# Mutating a minibinder against DNA damage-inducible protein I

The surface that this binder covers on DNA damage-inducible protein I centres on an acidic helix bearing a tryptophan. Beside it lie a hydrophobic patch and a stretch of strand and loop edged with aspartates.

Target sequence: MKIELTIDRMKKLPDGALPALESELLKRLSKQFDDCQLTIKRASNDGLTVFGGDKKEVEHILQETWESADEWFY

Starting binder, 89 residues: SKKLVSAGRDLGLNVSEKQPPKVLAELIVAKLEQIDPLSRKERRALNRAAVYVAVSNGKFLKFQSVFLSAKNNEERAKSLISMIKRLLQ

This is the structural model for those sequences.
């Protein structure tokens, strides 16, 4: 399964924000899916693309990750 | 919704699933606006409300951008509350 999360490059982000998200999201995805590859990109639009898997399941995990951001995002 | 009720109860509000989600979100935001700074538990409640409202309005990716762009927890809370209020209008 390959997951591509795109963050609009016009948004200024604090240092470490994307590495923190990448680490936590990959951890949670790996608990449910074998051989999961996550790529977080800066591009012209925000987006989520899932290859070889159910996008709704990935969206659910992503939503839960943000709901509990107090645990992993300082 | 169950997530909004849970968030409201974590804030000490007397809420139920029978209340419309818009009303629940408004009560949560009103309570959070009275708290400075937010505790970890209160930030959890805000995050739950923000994700719920954003998803319900097809704006989850905007929520992500707002969350990631804030410099610190205080600015993040203000930005997320503002986002929720705009989406509820």
């Amino acid at each position: 399964m390959k997951i591509e999360l795109t963050i609009d490059r016009m948004k200024k982000l604090p240092d470490g924000a994307l590495p923190a998200l990448e680490s936590e999201l990959l951890k949670r995805l790996s608990k449910q899916f074998d051989d999961c590859q996550l790529t977080i990109k800066r591009a012209s639009n925000d987006g989520l693309t899932v290859f070889g898997g159910d996008k709704k399941e990935v969206e659910h995990i992503l939503q839960e990750t943000w709901e509990s951001a107090d645990e992993w995002f300082y | 919704s169950k997530k909004l009720v849970s968030a409201g109860r974590d804030l000490g509000l007397n809420v139920s699933e029978k209340q419309p989600p818009k009303v629940l979100a408004e009560l949560i935001v009103a309570k959070l606006e009275q708290i400075d700074p937010l505790s970890r538990k209160e930030r959890r409640a805000l995050n739950r409300a923000a994700v719920y409202v954003a998803v319900s309005n097809g704006k989850f990716l905007k929520f992500q951008s707002v969350f990631l762009s804030a410099k610190n927890n205080e600015e993040r809370a203000k930005s997320l509350i503002s986002m929720i209020k705009r989406l509820l209008q």

Binder helix 3 follows the acidic helix, pairing arginines with target D70 and E71. Binder helix 4 gathers around target W66 and reaches toward D46 and F73. All structures and binding outcomes here come from a prediction model, and none is measured. Each step mutates the best design so far, called the reference.

## Step 1: V51T+L68V

Binder V51 rests on target Q63, W66 and E67, while binder L68 meets target I7, A17, W66 and F73. Relative to the reference, predicted binding deteriorates sharply, and the pair is dropped. T51 loses target W66, and V68 reaches only L13 and W66. Added polarity and shorter reach could each weaken the hydrophobic packing.

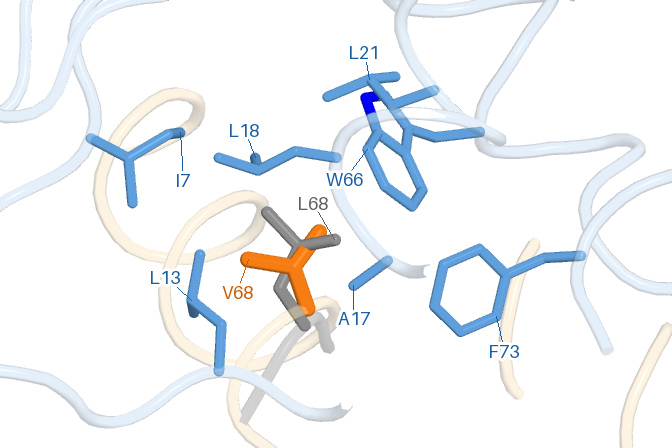
Binder L68V among target I7, A17, W66 and F73, with the old side chain gray, the new one orange and target residues blue. Here and below, any dashes link polar atoms that lie close in one sampled model; the text counts only contacts that most of the models share.

## Step 2: F60Y

F60, on binder helix 4, lies against target L62, Q63 and W66. Per the model, F60Y probably lowers affinity a great deal, so phenylalanine stays. The tyrosine contacts target E59 and L62, leaving Q63 and W66. Its hydroxyl needs room and a polar partner, which may force the ring out of its seat.

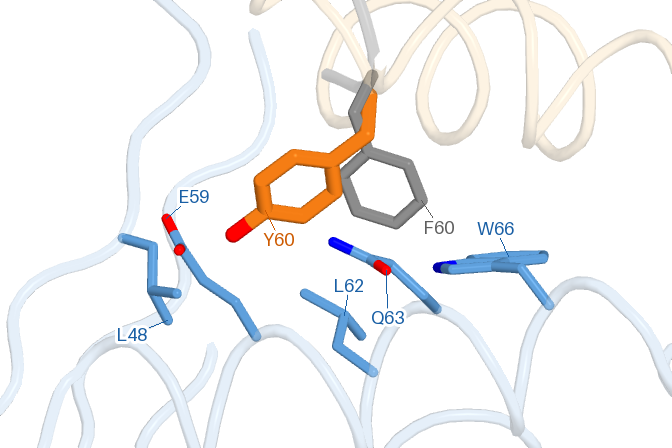
Binder F60Y beside target E59, L62, Q63 and W66.

## Step 3: R40V+Q64D

Binder R40 holds target D70 by a salt bridge and a backbone hydrogen bond. Binder Q64 touches target L5 and hydrogen-bonds to W66. Introduced together, the mutations compromise predicted affinity and are discarded. V40 has no lasting contact, although binder R43 picks up D70. D64 still touches W66 but sits near target D46, so repulsion may compound the lost hydrogen bonds.

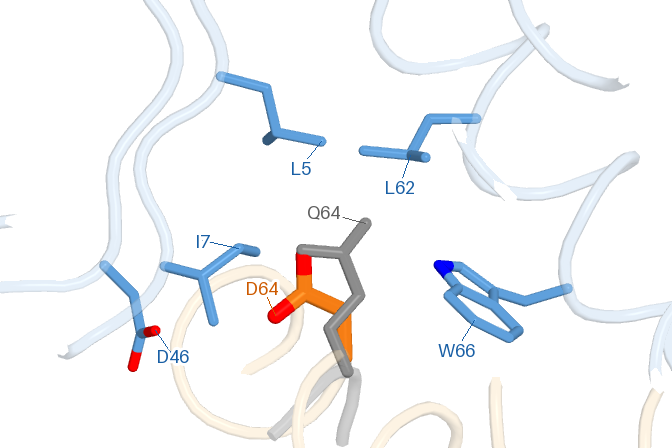
Binder Q64D with target L5, D46 and W66.

## Step 4: R44A+L68M

Binder R44 forms salt bridges with target D70 and E71, and binder L68 occupies the hydrophobic patch. With R44A+L68M, the binder is predicted to grip worse, and the reference stands. Methionine keeps the leucine's partners and adds target L18, whereas alanine only grazes E67 and D70. The missing salt bridges are the likelier cause, though neither mutation is tested alone.

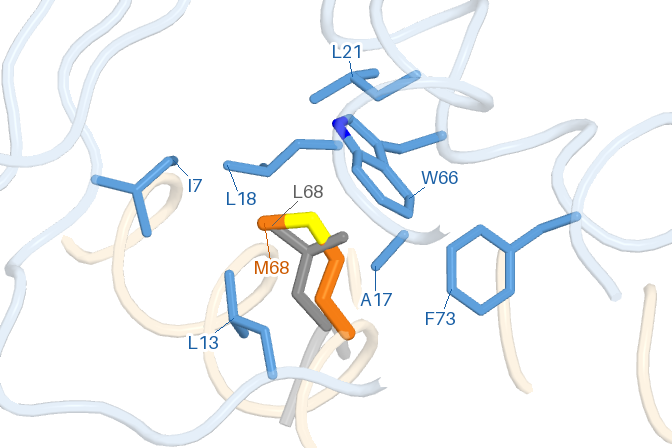
Binder L68M among target I7, A17, L18, W66 and F73.

## Step 5: V55I+F60Y

Binder V55, on helix 3, leans on target Q63, which binder F60 also touches along with L62 and W66. Set against the reference, the variant binds far more weakly in the model and is rejected. Its placement is too uncertain for contacts to be read. F60Y alone is already very costly, so we learn little about isoleucine.

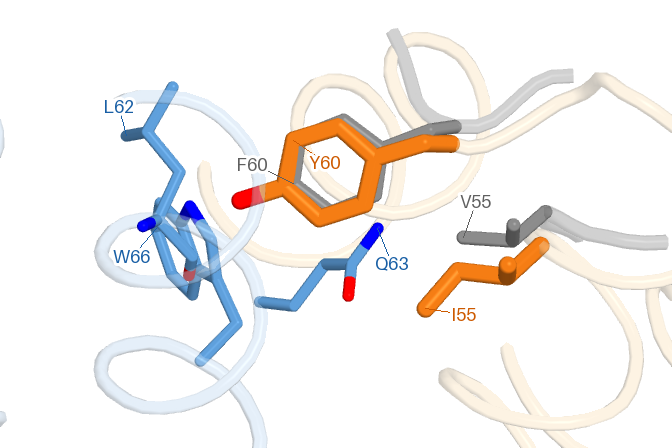
Binder V55I+F60Y near target L62, Q63 and W66.

## Step 6: Q64I+S65E

Binder Q64 contacts target L5 and W66, and its neighbour S65 brushes target K11 and D46. The variant is expected to keep roughly the reference's affinity, and is not adopted. I64 touches W66 without a hydrogen bond. E65 lies against K11 and D46, close to the negative charges of both D46 and target D8. Gains and losses may cancel, and the hydrogen bond seems dispensable in this pairing.

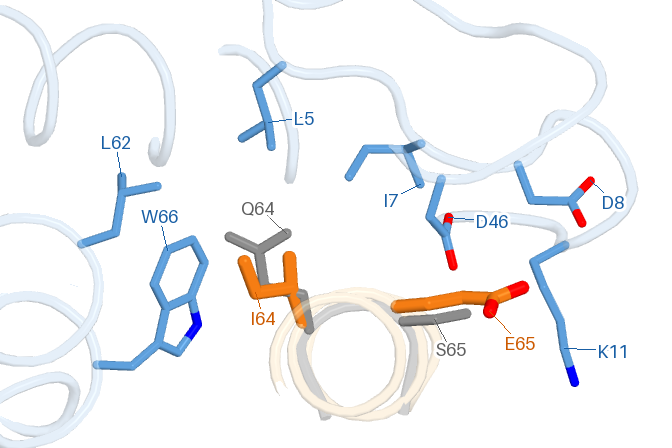
Binder Q64I+S65E with target L5, D8, K11, D46 and W66.

## Step 7: R48K+L61M

Binder R48 rests on target E67, and binder L61 covers target D46 and G47. Predicted binding persists essentially unchanged, so the reference remains. Lysine nearly lets go of E67, while methionine adds target L5 and L48. Either both changes are mild, or one offsets the other.

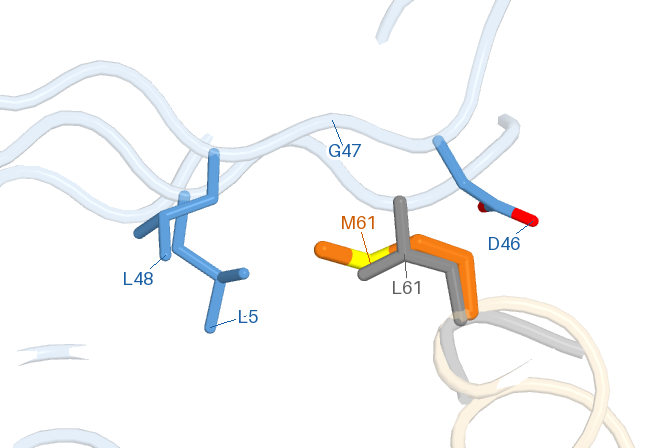
Binder L61M beside target L5, D46, G47 and L48.

## Step 8: S69A+A77V

Binder S69, on helix 4, skims the target loop from K11 to P14, while binder A77, on helix 5, has no regular target partner. According to the model, the pair probably boosts affinity, and it becomes the reference. Neither new side chain adds a contact, but binder S65 now hydrogen-bonds to target D46. Alanine's helix preference or valine's internal packing might settle helix 4, though the two cannot be separated.

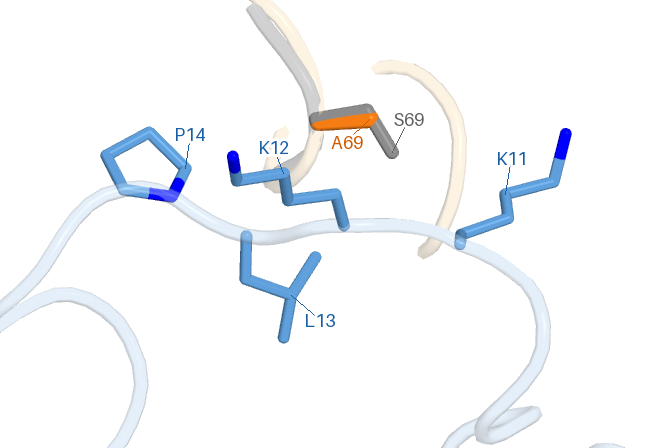
Binder S69A next to target K11, K12, L13 and P14.

## Step 9: S65R

Binder S65 enters this step hydrogen-bonded to target D46. Introduced into the binder, S65R gives an improved predicted affinity and is carried forward. The arginine lies against target D8 and forms a salt bridge with D46, and binder L68 gains target L18. A long, positive side chain plausibly suits this acidic edge better than serine does.

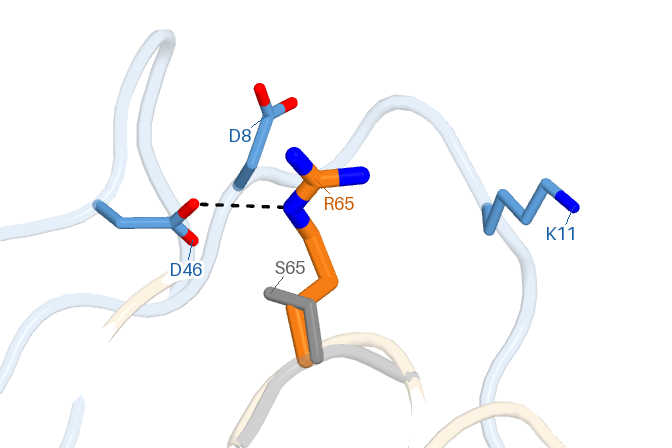
Binder S65R with target D8, K11 and D46.

## Step 10: N14D

N14 sits in a binder loop without engaging the target. With N14D, the modelled grip is about the same, and the mutation is left behind. Aspartate makes no lasting contact either, so its charge is probably too remote to matter.

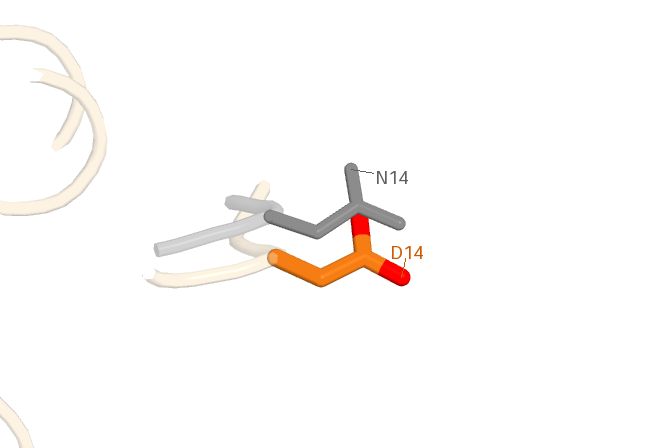
Binder N14D, with no target residue near enough to draw.

## Step 11: A30E+E74R

Binder A30, on helix 2, and E74, on helix 5, both lie outside the interface. Variant and reference are predicted to bind about equally, so the reference holds. Neither new residue finds a target partner, suggesting that charge counts mainly where it faces the target.

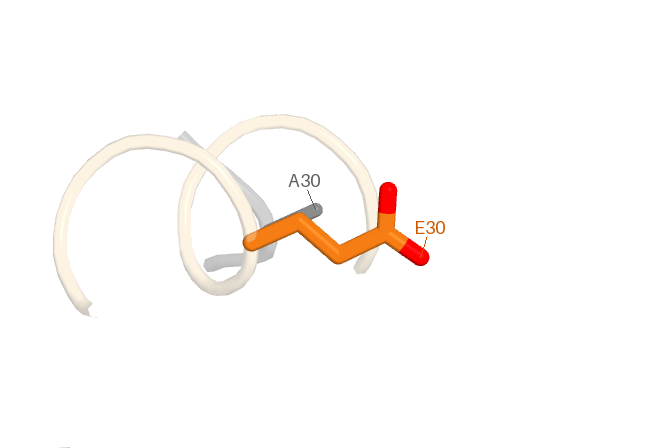
Binder A30E, with no target residue in drawing range.

## Step 12: K62E+K71G

Binder K62, on helix 4, grazes target D46, and binder K71, in the following loop, has no persistent contact. The variant is expected to lose affinity and is set aside. E62 makes no stable contact, and G71 just brushes target P14. These contacts explain little, although glycine might loosen the loop.

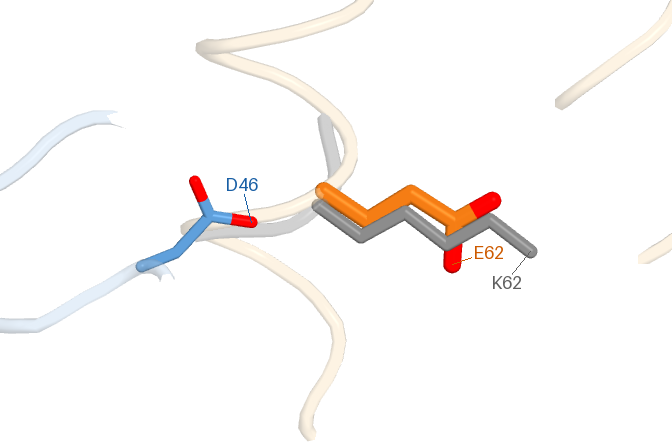
Binder K62E near target D46.

## Step 13: R44A+Q64L

Binder R44 pairs with target D70 and E71, and binder Q64 meets target L5 and W66. Relative to the reference, computed binding deteriorates greatly, and neither mutation is kept. A44 touches D70 without a salt bridge, L64 retains only packing against W66, and binder L68 loses target I7 and L18. Both variants containing R44A fare badly, which casts suspicion on it, but leucine may also disturb the neighbouring packing.

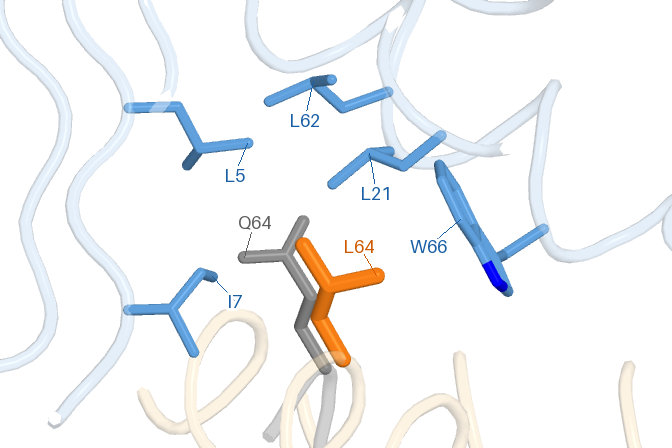
Binder Q64L among target L5, I7, L21, L62 and W66.

## Step 14: N57H

N57 belongs to binder helix 3 but has no consistent target partner. Per the model, N57H probably does not alter affinity, and asparagine stays. Histidine also remains out of contact, which likely explains the indifference.

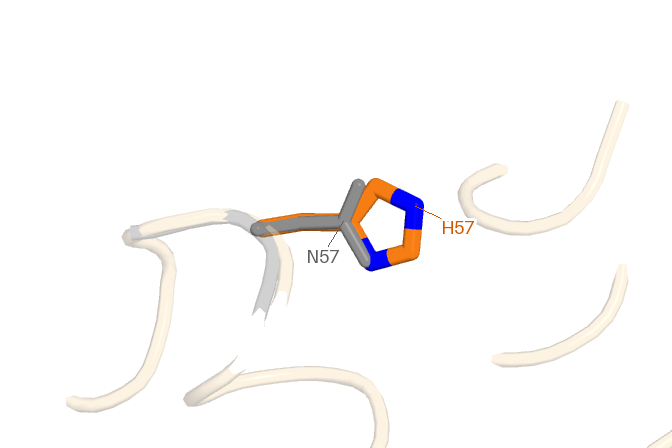
Binder N57H, with no target residue close enough to show.

## Step 15: K62E+L80I

Binder K62 lightly touches target D46, and binder L80, on helix 5, is off the interface. Together the mutations give an improved computed affinity, and both join the reference. E62 only grazes D46 and I80 stays clear of the target, so the contacts offer no explanation. The contrast with step 12 suggests that the accompanying mutation matters, perhaps here through packing inside the binder.

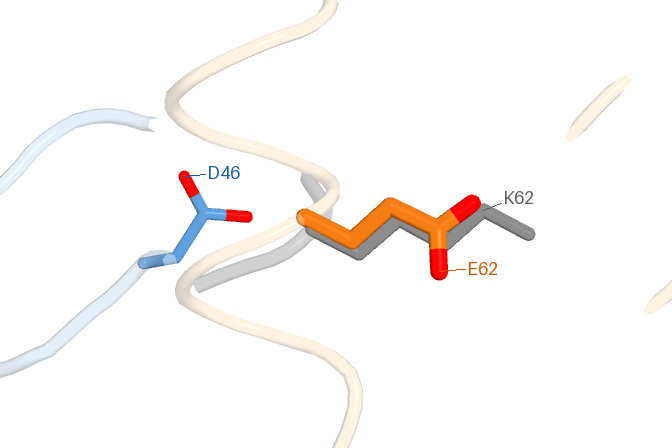
Binder K62E alongside target D46.

## Step 16: L61T

Binder L61 lies across target D46 and G47. With L61T, the binder is predicted to grip far worse, so leucine is retained. Threonine reaches only D46, binder Q64 loses target L5, and binder R44 no longer lies snugly against target D70 and E71. Since methionine is tolerated in step 7, this site probably needs a long nonpolar side chain.

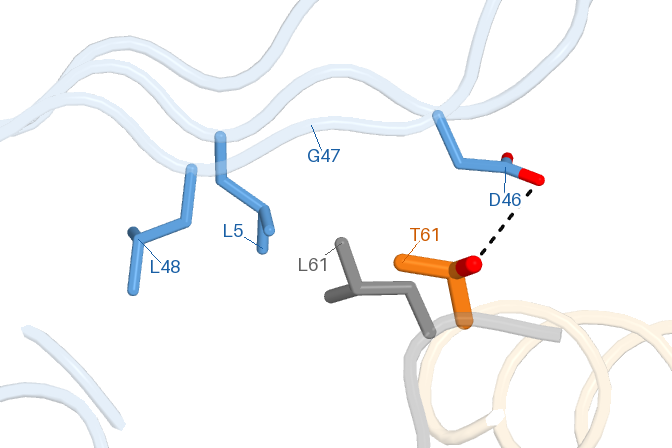
Binder L61T beside target L5, D46, G47 and L48.

## Step 17: L68A

In the reference, binder L68 nestles among target I7, L13, A17, L18, L21, W66 and F73. By comparison, the L68A variant binds much more weakly in the model and is rejected. Alanine touches only target P14 and F73, binder R40 loses target D70, and binder R65 approaches the like-charged target K11. Emptying the hydrophobic pocket seems to unsettle the whole interface.

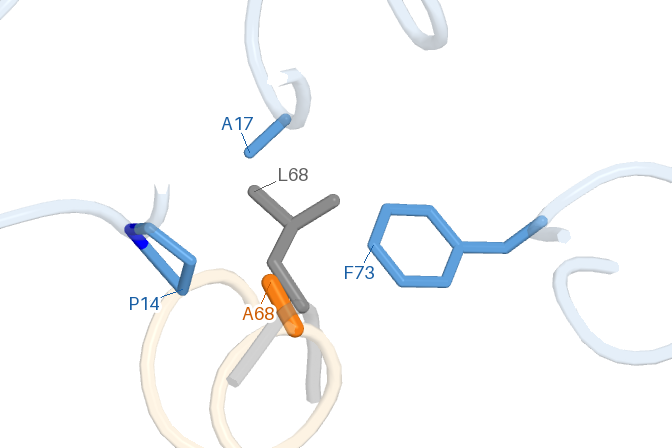
Binder L68A with target P14, A17 and F73, the old binder superimposed on the new pose.

## Step 18: K3N

K3, on binder helix 1, forms a salt bridge with target E67. The K3N variant is expected to keep about the same affinity, and the reference is unchanged. Asparagine hydrogen-bonds to E67, so a neutral polar partner appears sufficient here.

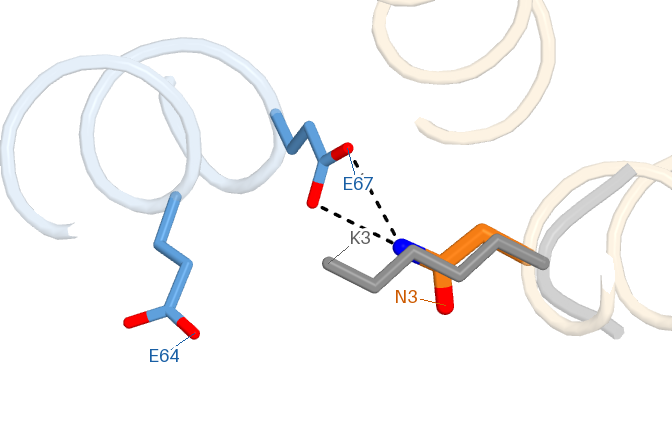
Binder K3N near target E64 and E67.

## Step 19: L68A+A70S

Binder L68 fills the pocket beside target W66, and binder A70, in a loop, skims target P14. Relative to the reference, predicted binding deteriorates severely, and the pair is dropped. A68 makes only glancing contacts, S70 still just skims P14, and binder R40 loses its salt bridge to target D70. Given step 17, removing the leucine is probably explanation enough.

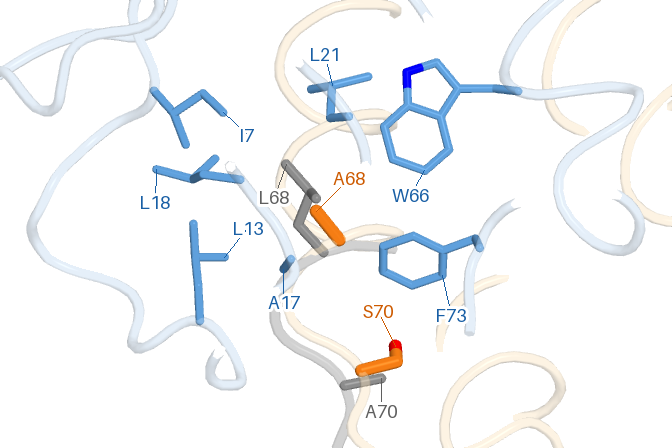
Binder L68A+A70S with target I7, L13, A17, W66 and F73.

## The resulting design

The best design is the reference from step 15, carrying K62E+S65R+S69A+A77V+L80I. It is predicted to bind far better than the start, with a confidently modelled interface.

Final sequence: SKKLVSAGRDLGLNVSEKQPPKVLAELIVAKLEQIDPLSRKERRALNRAAVYVAVSNGKFLEFQRVFLAAKNNEERVKSIISMIKRLLQ

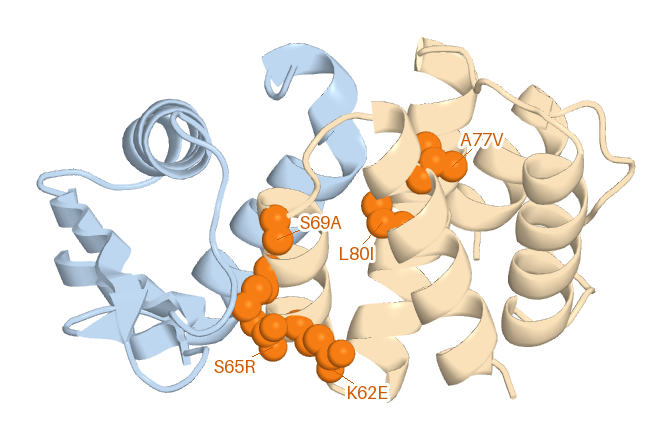
The whole final complex, with the target pale blue, the binder pale orange and side chains that differ from the start as orange spheres.

## What this target wants from a binder

The predictions favor close hydrophobic packing around target W66, supplied mostly by binder helix 4. That means phenylalanine at 60, leucine or perhaps methionine at 61, and a large aliphatic residue such as leucine at 68. Binder V51, F63, Q64 and F67 complete the enclosure, though none is tested alone.

Around this core, they favor positive side chains facing the target's acids: binder R65 at target D46 and, on the less direct evidence of paired mutations, binder R40 and R44 at target D70 and E71. Binder position 3 accepts lysine or asparagine. S69A+A77V and K62E+L80I help as pairs despite scant target contact, so the supporting scaffold may matter too.

The predictions argue against tyrosine at binder position 60, threonine at 61 and a small residue at 68. More tentatively, they disfavor removing the arginines at 40 and 44, or placing aspartate at 64 or glycine at 71.